# Side-chain edits in a minibinder against a MarR/EmrR family regulator

The target was a MarR/EmrR family transcriptional regulator from Mycobacteriales, possibly one domain of it.

Target sequence: MRRERASAFDSAVHQPVRLSILAILAGGTEVDFRYLISELGLSDGNLGRHLTTLHEAGLIHLKEGYNGSRTRTWISLTPQGETAFKREAELLKPIIAAAEQL

Starting binder: DDDDDDVAIETFEFRGRRFTLLLSRNMVIVYAAGLSESRAEADLAAVLAKASELYRRFNGSDRYRFTEVELYSDGDDGVYFEIYLKR

A model of the two together, with the target as the first chain:
């Protein structure tokens, strides 16, 4: 399908699973891989694919951190990821408003 | 036990293109934006070699074997290499 008005949407963000991941991360908390699997009901492969796409786009980063007893990898938004997600929300506002008129 | 749930992300470049890898206990996911499926097949040997190198360090041992690779096209013109393994 051609990207008409949708050419304003960022394809790295405008995808149901990736939107859901970004929404969780926008809550301001770092999360690990297993948390996202559980919260979103995803297979490891499906989540892994989306995380590699988000990372390639510069929207998330992963870092090692301690949780008191061992090293664990934490996932969070980058500044670019915050900006991209906010822009997506702005683009969705008129669509949501139209739906609310039903 | 919790180490079994951990992941790492790595990147590498091959022929001027960036590949992003997610390493996990039982699989490696490799992504390249802008890569066609036919080009992905041509790059497969290099991707597997690099994935094996990075996974060995992630795993901490040679006790594993890659068993299968699946290619997935993404709607944003990228390709995923889904690499399954046994430990």
């Amino acid at each position: 399908m051609r990207r008409e008005r949708a050419s304003a949407f960022d394809s790295a963000v405008h995808q149901p699973v990736r939107l859901s991941i970004l929404a969780i991360l926008a809550g301001g908390t770092e999360v690990d891989f297993r948390y996202l699997i559980s919260e979103l009901g995803l297979s490891d492969g499906n989540l892994g694919r989306h995380l590699t796409t988000l990372h390639e786009a510069g929207l998330i980063h992963l870092k090692e951190g301690y949780n008191g007893s061992r090293t664990r990898t934490w996932i969070s938004l980058t500044p670019q990821g915050e900006t991209a997600f906010k822009r997506e929300a702005e683009l969705l506002k008129p669509i949501i408003a139209a739906a609310e008129q039903l | 036990d919790d180490d079994d749930d951990d992941v790492a992300i790595e990147t590498f470049e091959f022929r001027g293109r960036r590949f992003t890898l997610l390493l996990s206990r039982n699989m490696v996911i490799v992504y390249a934006a802008g890569l066609s499926e036919s080009r992905a097949e041509a790059d497969l040997a290099a991707v597997l070699a690099k994935a094996s190198e990075l996974y060995r360090r992630f795993n901490g041992s040679d006790r594993y074997r890659f068993t299968e690779v699946e290619l997935y096209s993404d709607g944003d013109d990228g390709v995923y290499f889904e690499i399954y393994l046994k430990r």

All structures and reported effects come from computational prediction, not measurement.

## p.Val7Ile/p.Val79Ile

This candidate scored below the starting design, which was kept. In the binder's N-terminal loop, Ile7 preserved valine's contacts with target Phe33 and Thr73 and also reached Leu62. Position 79, in strand 5, had no steady target contact either way. Binder Thr20 and Tyr31 lost their packing on target Thr52 while binder Leu22 gained it, leaving no clear explanation for the decline.

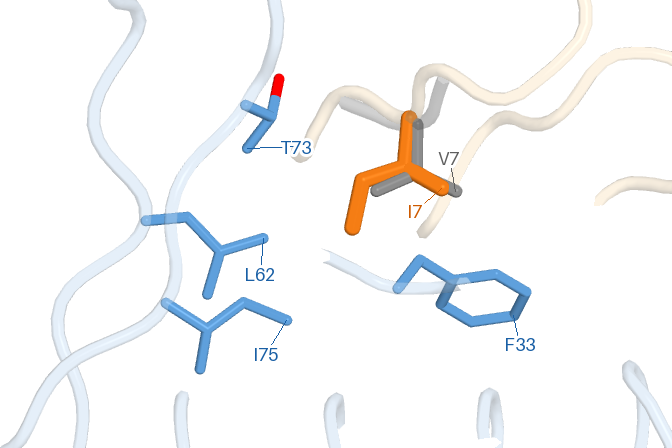
The p.Val7Ile edit beside target Phe33, Leu62, Thr73 and Ile75, with the old side chain gray, the new one orange and target residues blue. Throughout, dashed lines are the polar contacts of just the one model drawn; the description keeps to bonds found in a majority of the models.

## p.Asp5Gly/p.Leu22Phe/p.Tyr72Arg/p.Tyr80Phe

Predicted binding was stronger, and this candidate became the best design so far. In strand 2, Phe22 set a larger, aromatic side chain against target Phe33, Gly48 and Leu51, perhaps filling that hydrophobic patch better than leucine. Binder Phe80 lost tyrosine's hydrogen bond to target Thr53 but packed on Arg49 and Thr52, and binder Asn26 gained a hydrogen bond to target Asp44. The improvement came although Gly5 gave up a salt bridge to target Arg34 and Arg72 brought a like charge near target Arg49. No single edit could be credited.

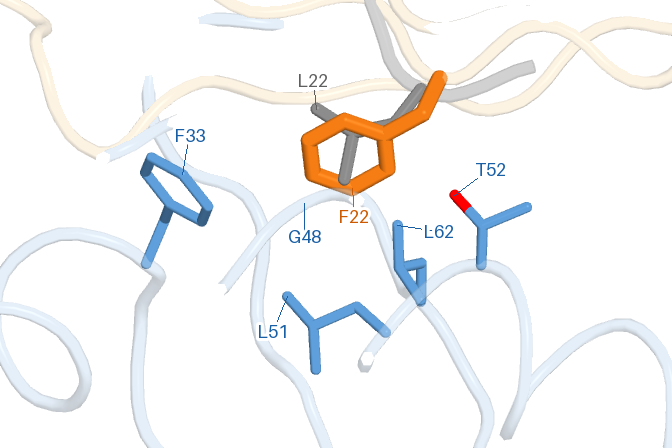
The p.Leu22Phe edit among target Phe33, Gly48, Leu51, Thr52 and Leu62.

## p.Asp4Glu/p.Val7Thr/p.Asn26Thr/p.Phe58Tyr

These edits were predicted to destabilize the complex greatly and were dropped. The binder could not be placed reliably. Thr7 introduced a hydroxyl where valine had packed on target Phe33, a plausible mismatch. The edits at positions 4 and 26 also altered loop residues that had contacted target Arg34 and Asp44, respectively.

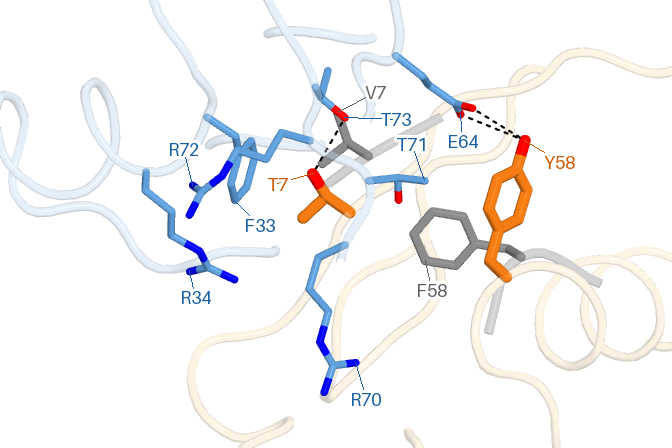
The p.Val7Thr and p.Phe58Tyr edits, with target residues including Phe33, Arg70 and Thr73.

## p.Tyr31Arg/p.Phe80Ile

The candidate scored far below the best design so far, with no dependable binding orientation. Binder Tyr31 in strand 3 and Phe80 in strand 5 had both rested on target Thr52, with Tyr31 also reaching Glu56 and Phe80 reaching Arg49. Removing both rings may have cost a broad packing surface along this target helix.

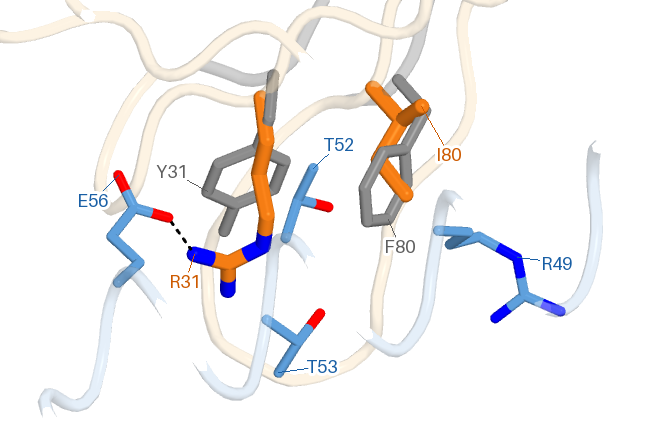
The p.Tyr31Arg and p.Phe80Ile edits near target Arg49, Thr52, Thr53 and Glu56.

## p.Asp3Leu/p.Asp4Ser/p.Phe58Asn/p.Asp76Gly

Predicted binding was much weaker, and the edits were discarded. Ser4 lost aspartate's packing on target Arg34, while Leu3 only grazed target Thr71. Asn58, in the binder's helix, lost a faint contact with target Arg70, and position 76 still had no steady partner. These peripheral changes did not readily explain so large an effect, although removing acidic residues near target arginines may have contributed.

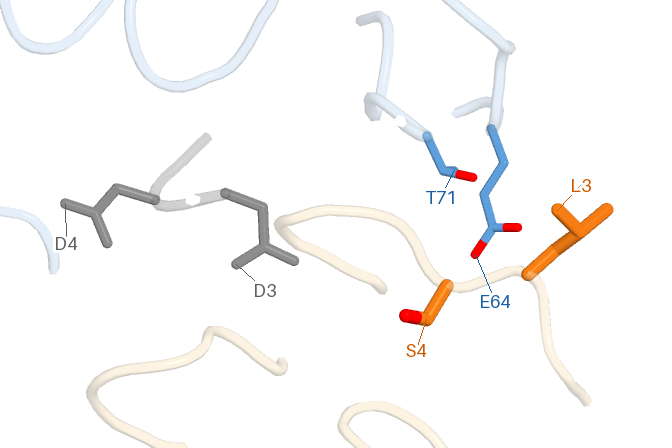
The p.Asp4Ser and p.Asp3Leu edits in superimposed binders, with target Glu64 and Thr71.

## p.Phe58Tyr/p.Arg72Phe

This pair scored below the best design so far and was not retained. In strand 4, Phe72 still packed on target Arg49 and removed the like-charge pairing, but that apparent relief brought no net gain. Tyr58 had no steady target contact, and binder Asn26 lost its hydrogen bond to target Asp44.

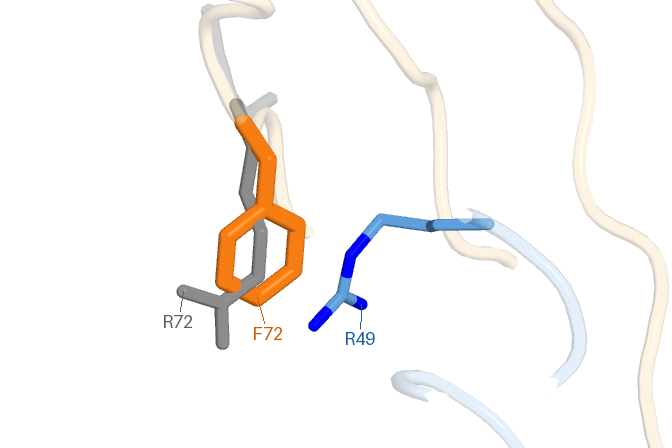
The p.Arg72Phe edit beside target Arg49.

## p.Met27Glu/p.Phe58Gly/p.Asp76Leu/p.Tyr80 restoration (p.Phe80Tyr)

A large destabilization of the complex was predicted, and the binder's position became uncertain. Met27, in strand 3, had packed on target Asp44 and Gly45, so glutamate there may have been repelled by the aspartate. Gly58 could also have weakened the binder's helix, whereas Tyr80 simply restored the starting residue. The edits were dropped.

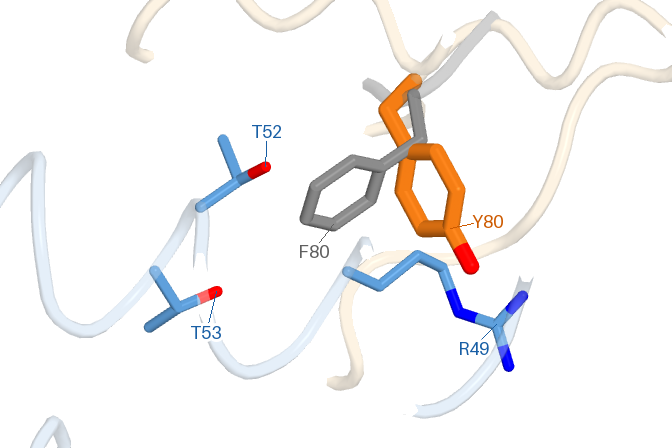
The p.Phe80Tyr edit, overlaid on the earlier design's pose, near target Arg49, Thr52 and Thr53.

## p.Thr20Ile/p.Met27Asn

The candidate scored far below the best design so far and had no reliable placement. Isoleucine lacks the hydroxyl with which binder Thr20, in strand 2, had hydrogen-bonded to target Glu56. Asn27 put a polar amide where methionine had packed on target Asp44 and Gly45. Either change could have been responsible.

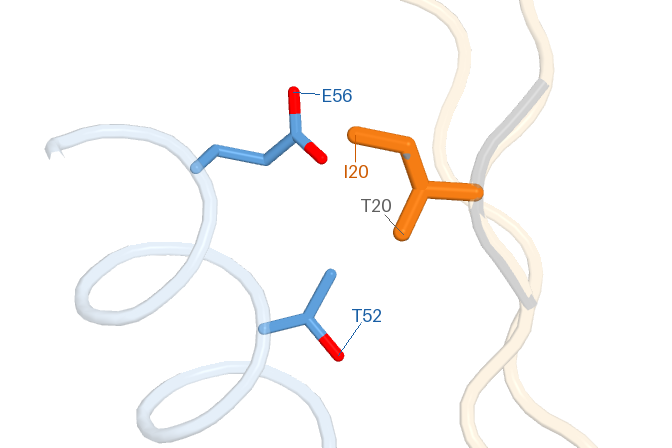
The p.Thr20Ile edit, overlaid on the earlier design's pose, near target Thr52 and Glu56.

## p.Ile9Arg/p.Arg18Lys/p.Phe22Ala/p.Ile29Phe

Predicted binding weakened sharply, no orientation was well supported, and the set was rejected. Ala22 removed the ring that had met target Phe33 and Leu51, and Arg9 put a charge where isoleucine had packed on target His55 and Leu62. Phe29 may have been too bulky for the close approach to target Gly45 and Gly48.

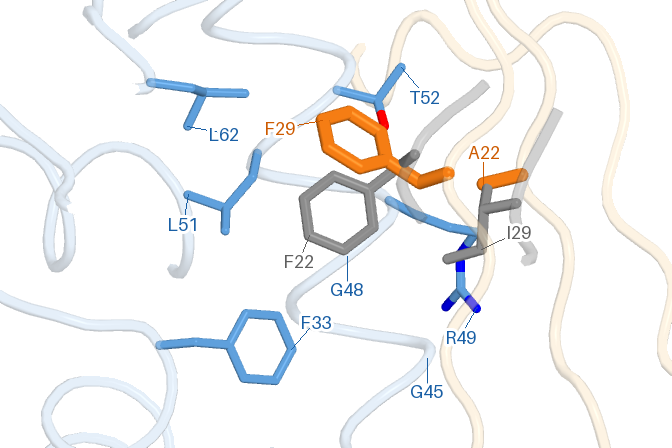
The p.Ile29Phe and p.Phe22Ala edits, with target residues including Phe33, Gly45, Gly48, Arg49 and Leu51.

## p.Glu10Asp/p.Phe22Leu/p.Tyr31His/p.Glu82Asp

This candidate scored below the best design so far and was set aside. Leu22 kept target Gly48 as a partner but lost Phe33 and Leu51. In strand 5, the shorter Asp82 held the salt bridge to target Arg49 without glutamate's packing, and binder Asn26 and Met27 lost their contacts with target Asp44. These losses may have outweighed a new hydrogen bond from His31 to target Glu56.

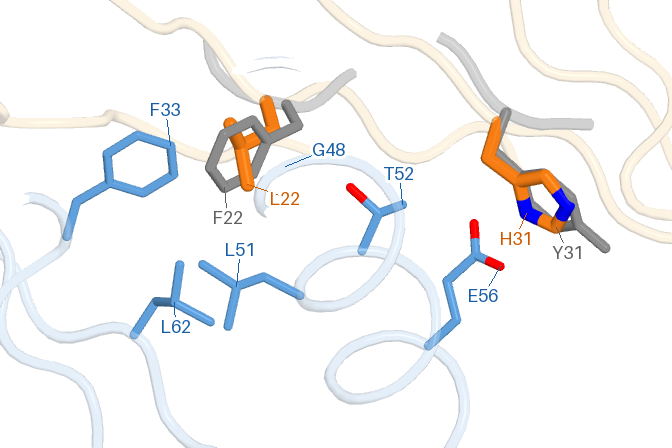
The p.Phe22Leu and p.Tyr31His edits among target Phe33, Gly48, Leu51, Thr52, Glu56 and Leu62.

## p.Asp6Arg/p.Phe22Leu/p.Ile29Val/p.Glu82Asp

Predicted binding was weaker, so the best design so far stood. In the loop, Arg6 exchanged aspartate's contacts with target Arg70 and Thr73 for a salt bridge to Glu64. The other edits shortened side chains: Leu22 lost target Phe33, Val29 lost target Gly45, and Asp82 kept only its salt bridge to target Arg49. Looser packing was a plausible cause.

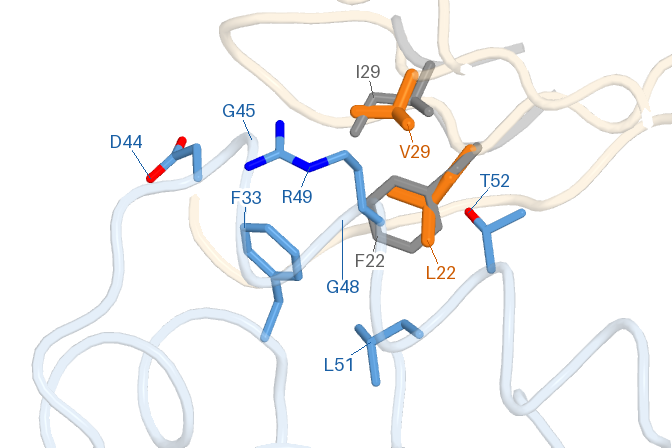
The p.Phe22Leu and p.Ile29Val edits, with target residues including Phe33, Gly45, Gly48, Arg49 and Leu51.

## p.Asp4Ser/p.Val7Met/p.Ala8Gly/p.Ile9Asp

These edits were predicted to destabilize the complex severely, leaving the binding geometry unresolved, and were not kept. Asp9 placed a carboxylate where isoleucine had packed on target His55 and Leu62. Gly8 and Met7 may also have loosened the start of strand 1 and the preceding loop, whose backbone had bonded to target Thr73.

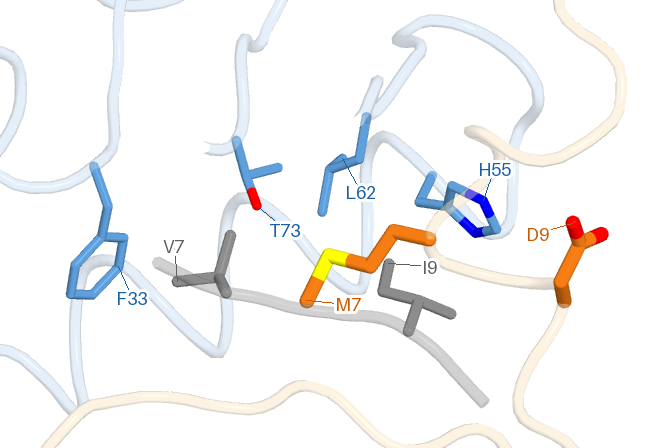
The p.Val7Met and p.Ile9Asp edits, overlaid on the earlier design's pose, near target Phe33, His55, Leu62 and Thr73.

## p.Asp6Arg/p.Val7Ile

The pair scored above the best design so far and was carried forward. Ile7 kept the backbone hydrogen bond to target Thr73 and extended its packing from Phe33 and Thr73 to Leu62 and Ile75. Arg6 packed on target Thr71 in place of aspartate's contacts with Arg70 and Thr73. Fuller hydrophobic packing may have helped, but each edit had appeared in a lower-scoring candidate, so any benefit seemed to depend on context.

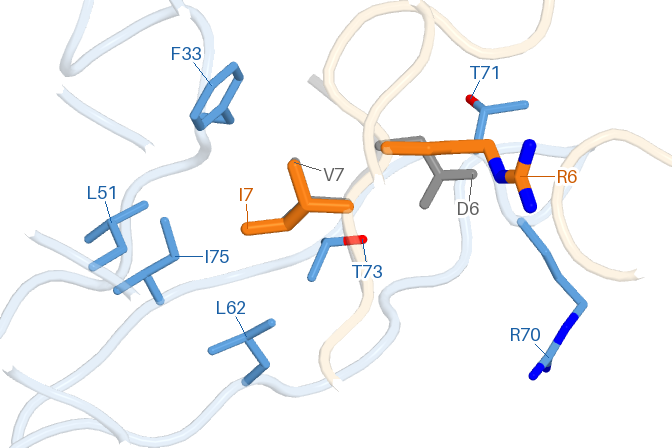
The p.Val7Ile and p.Asp6Arg edits, with target residues including Phe33, Leu62, Thr71, Thr73 and Ile75.

## p.Arg6Leu/p.Arg18Glu/p.Phe22Leu/p.Phe80Asn

Predicted binding was far weaker, and the candidate was discarded. Charge reversal at binder position 18, in strand 2, turned a salt bridge with target Glu56 into a like-charge pairing. The binder shifted, with Leu6 taking over the contacts to target Phe33 and Thr73 from Ile7. Leu22 moved to target Asp44, and Asn80 lost the packing on target Arg49 and Thr52.

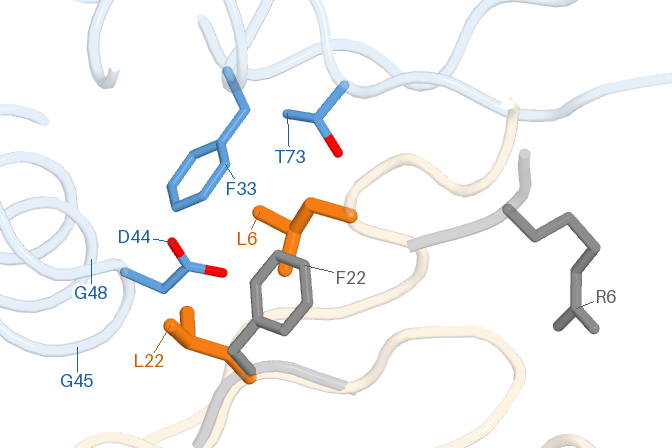
The p.Phe22Leu and p.Arg6Leu edits in superimposed binders, with target Phe33, Asp44, Gly45, Gly48 and Thr73.

## p.Asp2Tyr/p.Ile7Ser/p.Thr20Asn/p.Glu82Tyr

The candidate scored far below the best design so far and docked differently. Ser7 had no steady target contact, Asn20 lost the hydrogen bond to target Glu56, and Tyr82 lay on target Ala97 and Gln101 instead of pairing with Arg49. Changing these anchors together probably left too little to hold the original arrangement.

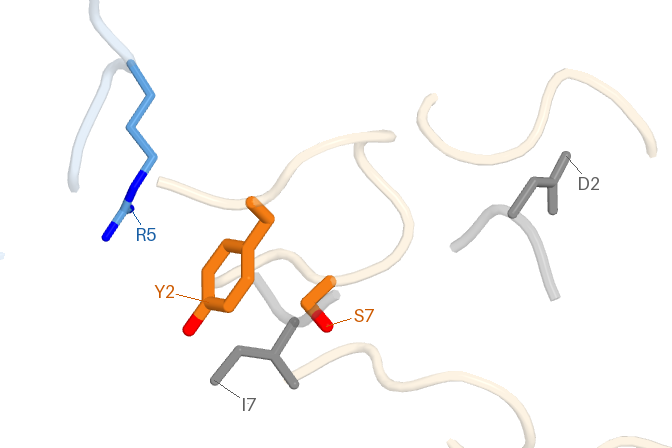
The p.Ile7Ser and p.Asp2Tyr edits in superimposed binders, with target Arg5.

## p.Met27Val/p.Ile29Leu/p.Gly60Arg/p.Asp74Glu

These edits were predicted to stabilize the complex and gave a new best design so far. In strand 4, Glu74 formed a salt bridge with target Arg18, which the shorter aspartate had not steadily reached. Val27 packed on target Gly45 but released Asp44, to which binder Asn26 again hydrogen-bonded. Leu29 kept target Gly48 and Arg49 but lost Gly45, and Arg60 had no steady target contact. The added polar contacts may explain the gain, though no edit was isolated.

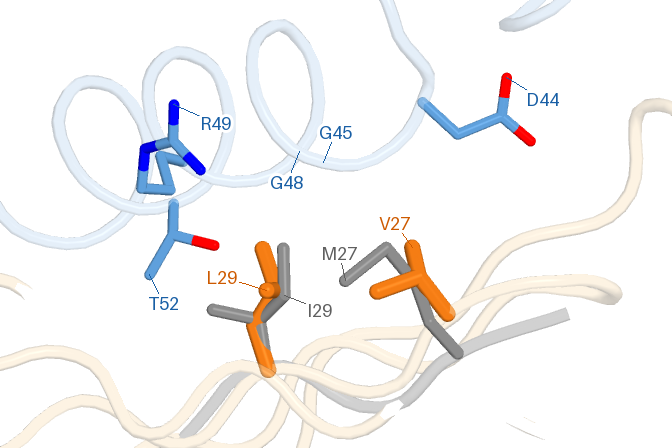
The p.Ile29Leu and p.Met27Val edits beside target Asp44, Gly45, Gly48, Arg49 and Thr52.

## p.Gly5Ser/p.Arg6Leu/p.Ile7Leu/p.Arg72Lys

Predicted binding fell steeply, the binder's placement was unreliable, and the edits were dropped. Leu6 could not form the salt bridge to target Glu64 that Arg6 made in the best design so far. Leu7, branched differently from isoleucine, may have fitted less well among target Phe33, Leu62, Thr73 and Ile75.

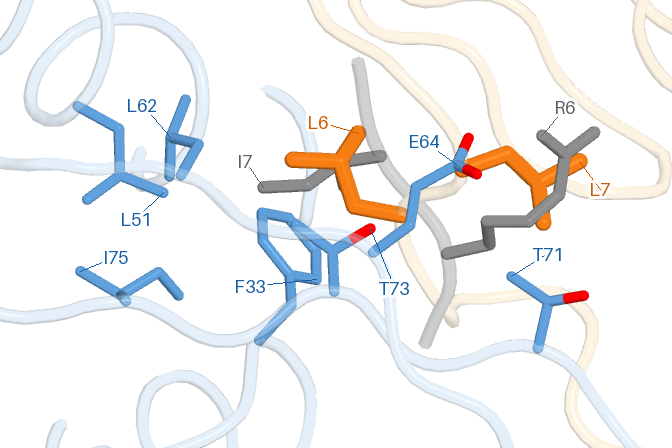
The p.Ile7Leu and p.Arg6Leu edits, with target residues including Phe33, Leu62, Glu64, Thr71, Thr73 and Ile75.

## Final design and target preferences

The best design overall came from p.Met27Val/p.Ile29Leu/p.Gly60Arg/p.Asp74Glu, added to p.Asp5Gly/p.Leu22Phe/p.Tyr72Arg/p.Tyr80Phe and p.Asp6Arg/p.Val7Ile. It scored far above the start, and its interface was predicted with confidence.

Final binder: DDDDGRIAIETFEFRGRRFTLFLSRNVVLVYAAGLSESRAEADLAAVLAKASELYRRFNRSDRYRFTEVELRSEGDDGVFFEIYLKR

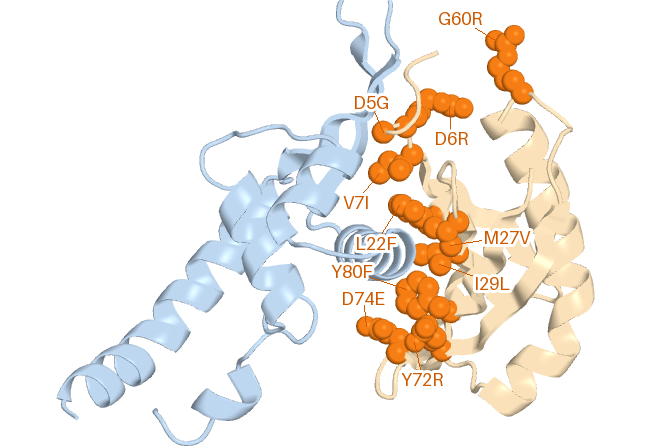
The final complex, with the target pale blue, the binder pale orange and side chains that differ from the start as orange spheres.

Because every candidate combined edits, preferences at single positions remained inferences. The predictions favored hydrophobic cover of target Phe33, Leu51, Leu62 and Ile75 by binder Ile7, Ile9 and Phe22, with a backbone hydrogen bond from position 7 to target Thr73. Along the target helix, they favored aliphatic residues at binder positions 27 and 29 against Gly45 and Gly48, and aromatic rings at binder positions 31 and 80 against Thr52.

Around this core, the favored pairings were binder Arg6 with target Glu64, binder Thr20 with target Glu56, binder Asn26 with target Asp44, binder Glu74 with target Arg18, and binder Glu82 with target Arg49. Binder Arg72 was tolerated beside target Arg49 despite the like charge.

The predictions disfavored candidates with polar or charged residues at binder positions 7, 9 or 27, a smaller side chain at 22, or a ring at 29. They also argued against losing the ring at binder position 80, the hydroxyl at 20 or the glutamate at 82, and against placing acidic residues next to target Asp44 or Glu56.